# Substitutions in a minibinder directed at a DUF2493 domain-containing protein

The starting design was a 64-residue helical minibinder that laid its second helix across an arginine-rich surface of its target, a DUF2493 domain-containing protein from Planctomycetales. All structures and outcomes below were computed, and none was measured in a laboratory.

Target sequence: MKVLVCGSRGWTRKDLIFDQLQLLEGEVIVIHGAARGADTHAGEVAEELNFDVFACPADWKRYGRAAGIIRNRQMLDDYQPELVLAFVRNWGRSPGSRHTVDLALQRGLDVRVFDEAGPLEVEL

Starting design: QSALDRAFEQYGEDMRRAERDFLRALRRAGGSPEAFPDIEPDFMQDLMEADLSFLFALQDIARQ

Computed backbone of the complex, before any changes:
């Protein structure tokens, strides 16, 4: 099973990421965008759970300001995850995560979004 | 266009955050452009997020 994790660079609740990833069964591959915060914590949790990890940093040197947008599309296109988890401190102030979530919803993927208080309902 | 004015203000606020991240990175490098990394990730992420905030605001206006 391939799961994409995104979220806020200020996300500190590694335990909430653990709670969601530990529920996944079978062989799990975690994909993230290599940013600090939720992405880094997802990689750490995946290693603790003995899951495979693919870090996908944006190529800022090659694509400049567009690199993060390009990287978000590439994660979905190249890895084709079945599940997307987003951990955001403030959904209204998380446009990078909103971009990834919107792309995933447009593709009909299973998308789950959380803030520090718990699950959020999000739509296109 | 009050909604468009709000989108423009949000873009400006997000760009000021990117500027603060840039200046912080420059100070950590001792104020020298030669010591500043070619690519500072938080600065670049803030630029992208400013652009996305504005684009999402325009998209939200268009869906009305």
């Amino acid at each position: 099973m391939k799961v994409l994790v995104c979220g806020s660079r200020g996300w500190t609740r590694k335990d909430l990421i653990f709670d969601q990833l530990q529920l996944l069964e079978g062989e799990v591959i975690v994909i993230h965008g290599a940013a600090r915060g939720a992405d880094t914590h997802a990689g750490e949790v995946a290693e603790e759970l003995n899951f495979d990890v693919f870090a996908c940093p944006a190529d800022w040197k090659r694509y400049g300001r567009a690199a993060g947008i390009i990287r978000n599309r590439q994660m979905l296109d190249d890895y084709q995850p079945e599940l997307v988890l987003a951990f955001v401190r403030n959904w209204g102030r998380s446009p990078g995560s909103r971009h990834t979530v919107d792309l995933a919803l447009q593709r009909g993927l299973d998308v789950r979004v959380f803030d520090e208080a718990g699950p959020l309902e999000v739509e296109l | 266009q009050s909604a468009l004015d709000r989108a423009f203000e949000q873009y400006g606020e997000d760009m000021r955050r990117a500027e603060r991240d840039f200046l912080r990175a420059l100070r950590r490098a001792g104020g020298s452009p030669e010591a500043f990394p070619d690519i500072e990730p938080d600065f670049m992420q803030d630029l992208m997020e400013a652009d996305l905030s504005f684009l999402f605001a325009l998209q939200d206006i268009a869906r009305q």

Along helix 2, binder D42, D46 and E49 formed salt bridges with target R9, while M44, Q45 and M48 lay against target W60. Farther on, binder L52 and F56 covered target P95 and H99. Helix 1 contributed a hydrogen bond from Y11 to target R65. Each round altered the working design, meaning the best variant up to that point.

## The surface around target P95

Once E49->T was introduced, the predicted interaction weakened sharply. Binder E49 had paired with target R9 and rested on P95, whereas the threonine variant could not be placed reliably on the target. Loss of the carboxylate facing R9 was a plausible cause.

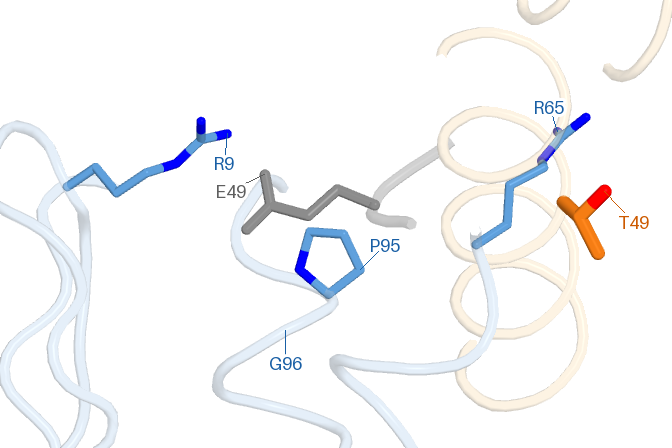
E49->T, laid onto the earlier design's pose, with the old side chain in gray, the new one in orange and target R9, R65, P95 and G96 in blue. Dashes in these pictures mark polar contacts in a single prediction; only those that persist from model to model count as bonds in the text.

Given L52->V, the variant was expected to bind far less well than the working design. Leucine had sat among target I69, P95 and H99, and with valine the binding position became uncertain. The shorter, β-branched side chain may have fitted this patch poorly or been less suited to the helix.

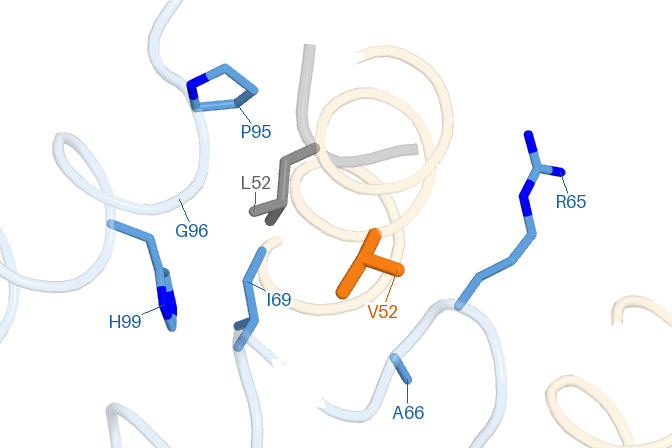
L52->V near target I69, P95, G96 and H99.

For L52->A, the computed call was worse. Alanine kept the contact with target P95 but reached neither I69 nor H99, which suggested that a methyl group covered too little of the patch. Elsewhere, binder M48 picked up target G96, while binder Q45 left target W60 and binder D60 lost its salt bridge to target R98.

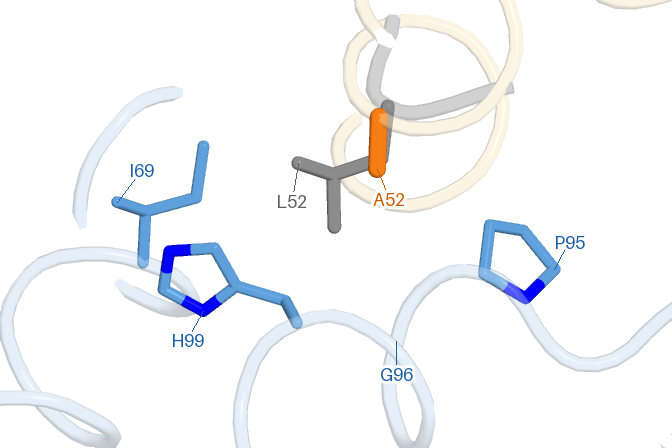
L52->A with target I69, P95, G96 and H99.

The next round examined L52->F, which diminished predicted binding. Phenylalanine touched target I69 and H99 but gave up P95. Binder F56 also lost target H99, and the bridge from binder D60 to target R98 was again absent. The bulkier ring apparently disturbed its surroundings, implying that shape mattered as well as hydrophobicity. The starting sequence remained the working design.

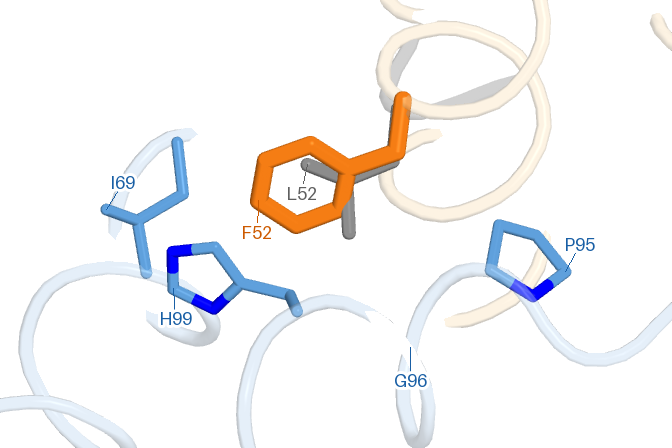
L52->F beside target I69, P95, G96 and H99.

## The loop bearing target R65

With D51->N in place, the modelled interaction persisted essentially unaltered. The helix 2 aspartate had formed a salt bridge with target R65, which the neutral asparagine only grazed. That charge pair seemed to contribute little, and the substitution was not carried forward.

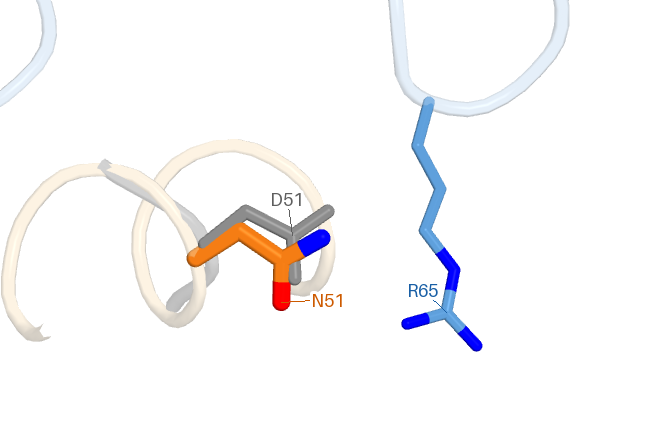
D51->N next to target R65.

The M15->N variant was expected to surpass the working design in binding. On helix 1, methionine had made only marginal contact with target R65, whereas asparagine formed a hydrogen bond to it. An amide oxygen is a good acceptor for a guanidinium group, which probably explained the gain. Binder D60 lost its bridge to target R98, so that pair appeared dispensable. N15 entered the working design.

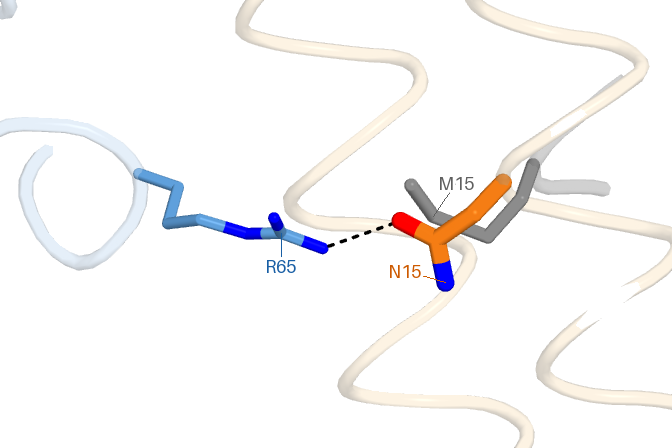
M15->N next to target R65.

## Target R9 and R71

For E49->Q, the prediction was much worse. Where glutamate had engaged target R9 and P95, glutamine yielded no dependable model of the complex. Because glutamine nearly matches glutamate in size, this result and the one for threonine pointed to the negative charge as the important feature.

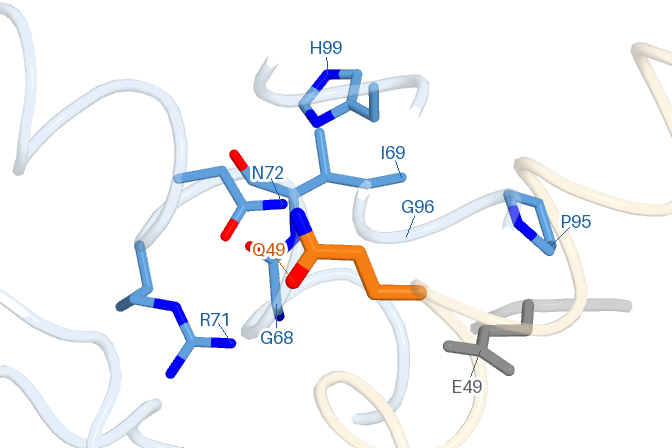
E49->Q, laid onto the earlier design's pose, near target I69, R71, N72 and P95.

Q45->E was examined next, and it enhanced predicted binding. Glutamate preserved the packing of glutamine against target R9 and W60 and added a salt bridge to target R71. The benefit likely came from supplying a charge to this basic region with little change in shape. E45 joined N15 in the working design.

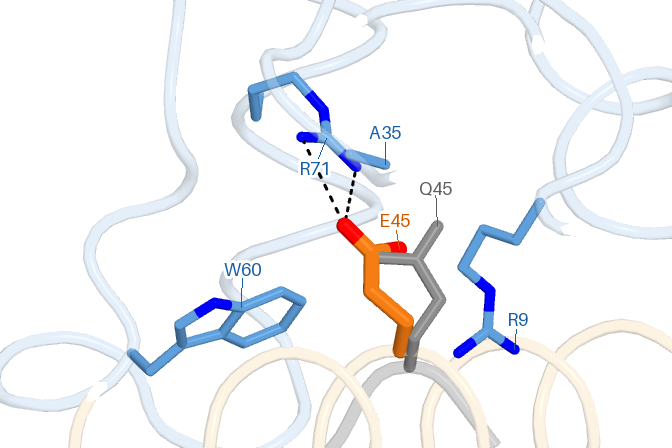
Q45->E among target R9, A35, W60 and R71.

## Target W60 and the neighbouring surface

Once E40->Y was made, the computed interaction strengthened. Glutamate, early in helix 2, had no consistent partner on the target, and tyrosine merely brushed target W60. So little contact did not explain the improvement. Y40 was carried forward with N15 and E45.

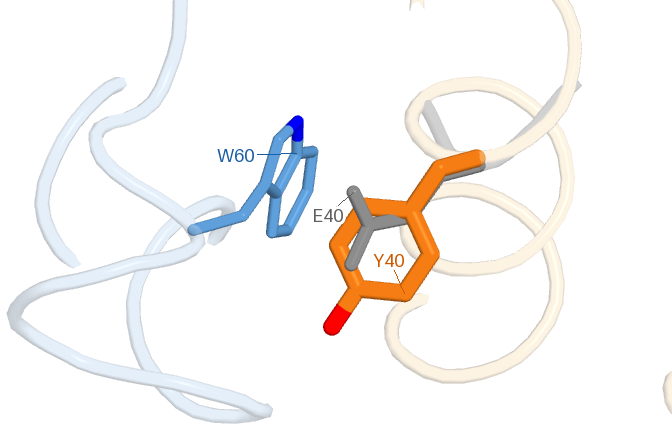
E40->Y near target W60.

Given P41->L, binding was expected to fall short of that of the working design. Proline had scarcely reached target W60, while leucine lay against it. The added contact did not account for the decline, although proline may have helped to shape this end of helix 2.

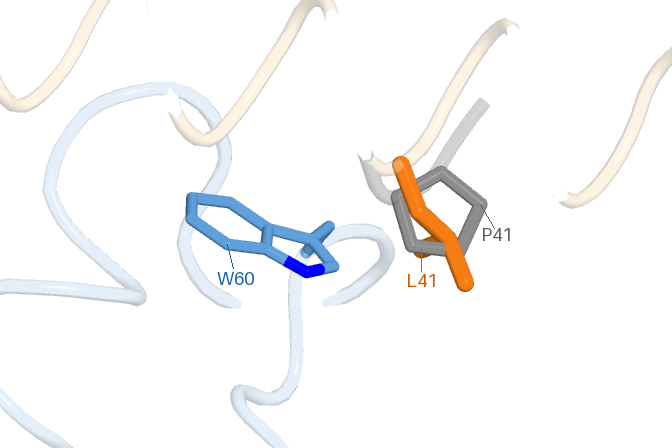
P41->L beside target W60.

The computed call on M44->G was far worse. Methionine had spanned target W60, G64 and R65 in the working design, and glycine retained only a glancing contact with W60. Binder D51 settled against target R65, and binder R63 came near the like-charged target R98. The loss probably reflected the missing packing, perhaps compounded by the flexibility of glycine within a helix.

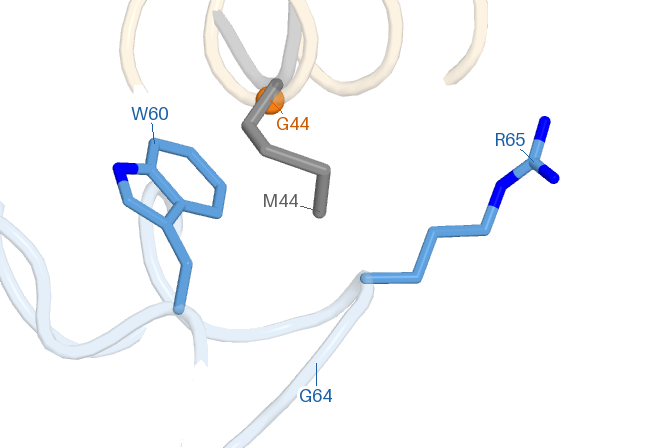
M44->G with target W60, G64 and R65.

This round tested D42->Q, and modelled binding was reduced. Glutamine kept the backbone hydrogen bond to target R9 and the packing against target R36, but salt bridges to both arginines gave way to a hydrogen bond with R9. A neutral amide appeared to be a poorer partner for these two positive side chains.

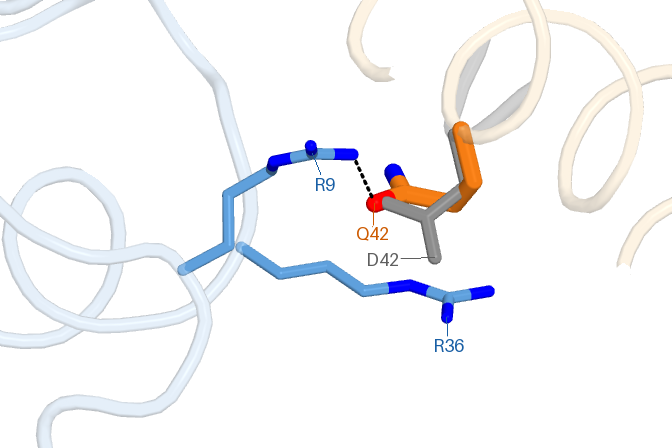
D42->Q with target R9 and R36.

After M48->E was introduced, the predicted interaction weakened greatly. Methionine had rested on target G68. Glutamate contacted target W60, R65, G68 and I69 and hydrogen-bonded to the backbone of the last two. Binder P41 and L47 also gained contacts, while binder E45 switched its salt bridge from target R71 to R9. The cost of burying a carboxylate, together with the loss of the R71 pairing, may have outweighed the additions.

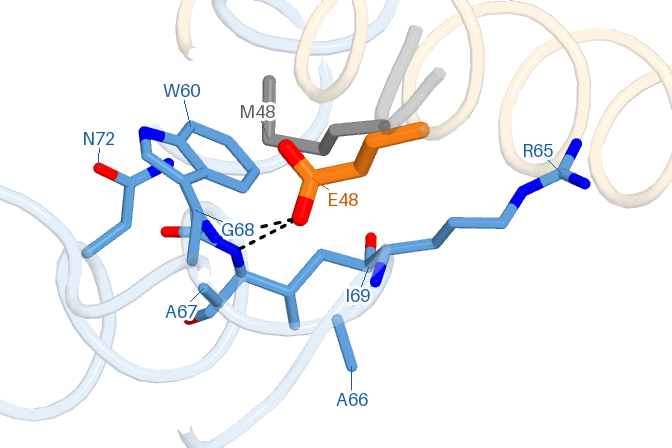
M48->E among target W60, R65, G68, I69 and N72.

With M44->L, the variant was expected to bind less well than the working design. Leucine held on to target W60 but lost G64 and R65. Binder M48 gained target I69, and binder R63 again approached target R98. Together with the larger drop for glycine, this suggested that the long, unbranched methionine was favored for its reach into the target loop.

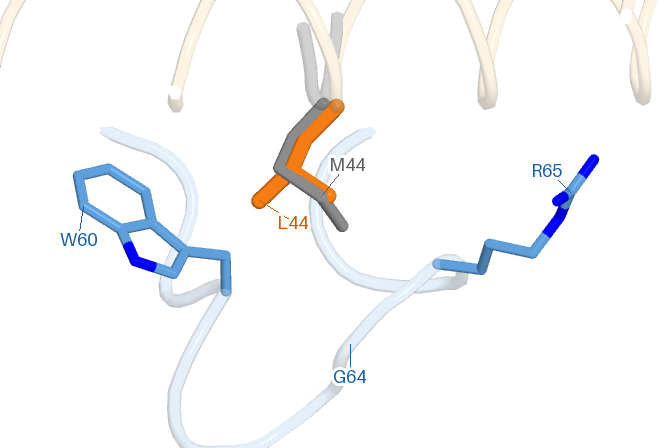
M44->L with target W60, G64 and R65.

## The target helix from P95 to D102

For L52->Q, the predicted outcome was far worse. Glutamine stayed against target P95 and H99 but lost I69, and binder F56 parted from target H99. New contacts from binder M48 to target I69 and G96, and from binder S53 to target P95, did not compensate. A polar amide probably suited this largely nonpolar patch poorly, consistent with the earlier signs of a specific fit for leucine.

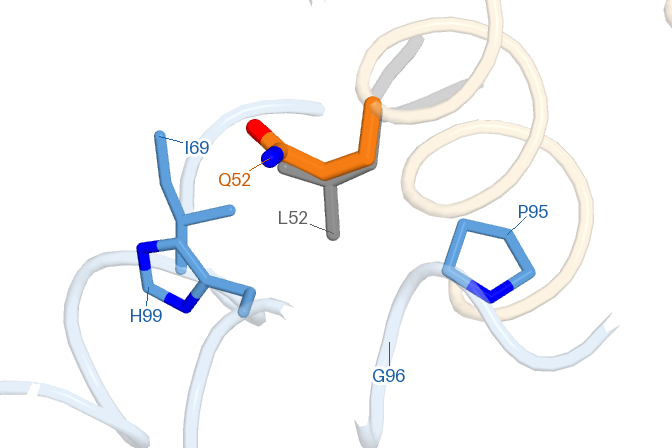
L52->Q among target I69, P95, G96 and H99.

When F56->T was examined, computed binding was greatly diminished. The phenyl ring had lain across target P95, R98 and H99, whereas threonine made no lasting contact. Binder M48 gained target I69, but this apparently could not replace the broad surface supplied by the ring.

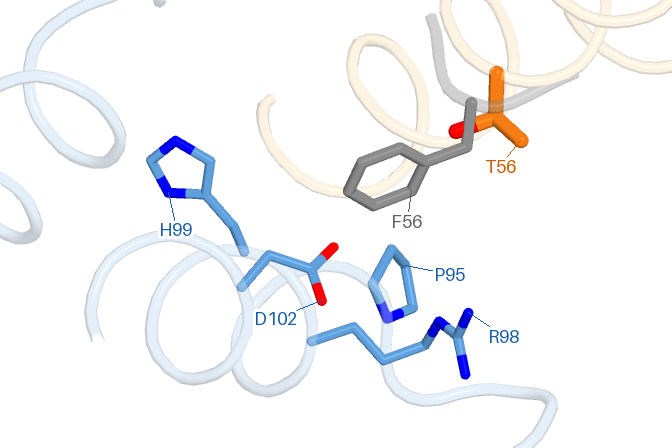
F56->T near target P95, R98, H99 and D102.

## The interface as a whole

The best design carried M15->N + E40->Y + Q45->E. It was predicted to bind far better than the starting design, and its interface was modelled with confidence.

Final design: QSALDRAFEQYGEDNRRAERDFLRALRRAGGSPEAFPDIYPDFMEDLMEADLSFLFALQDIARQ

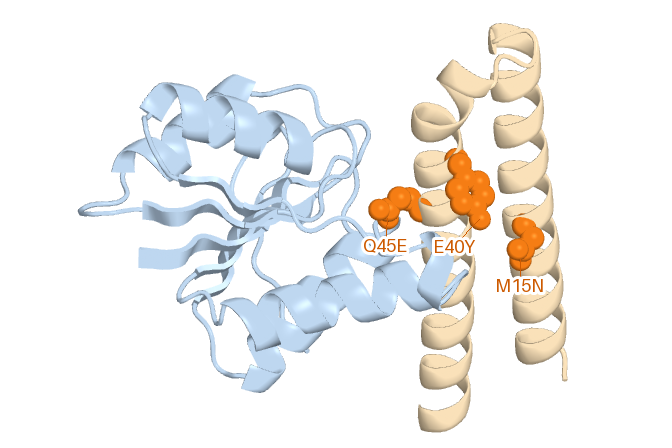
The final complex, with the target in pale blue, the binder in pale orange and the side chains of binder N15, Y40 and E45 as orange spheres.

The predictions favored a helix that met the target's arginines with acids and covered its nonpolar patches with well-fitted side chains. Carboxylates were preferred to amides at binder position 42, facing target R9 and R36, at 45, facing R71, and at 49, facing R9. The preferred packing residues were M44 across target W60 and the adjoining loop, M48 over G68, L52 among I69, P95 and H99, and F56 across P95, R98 and H99. Asparagine was favored at binder position 15, where it hydrogen-bonded to target R65. Binder Y40 and P41 were also favored, for reasons the contacts left unclear, while position 51 tolerated a neutral amide.

The changes to avoid, by the same predictions, were neutralizing binder D42 or E49, shortening M44, placing a charge at 48, exchanging L52 for a smaller, larger or polar residue, and replacing F56 with a small polar one. Added contacts alone, as with leucine at 41 or glutamate at 48, were no assurance of better predicted binding.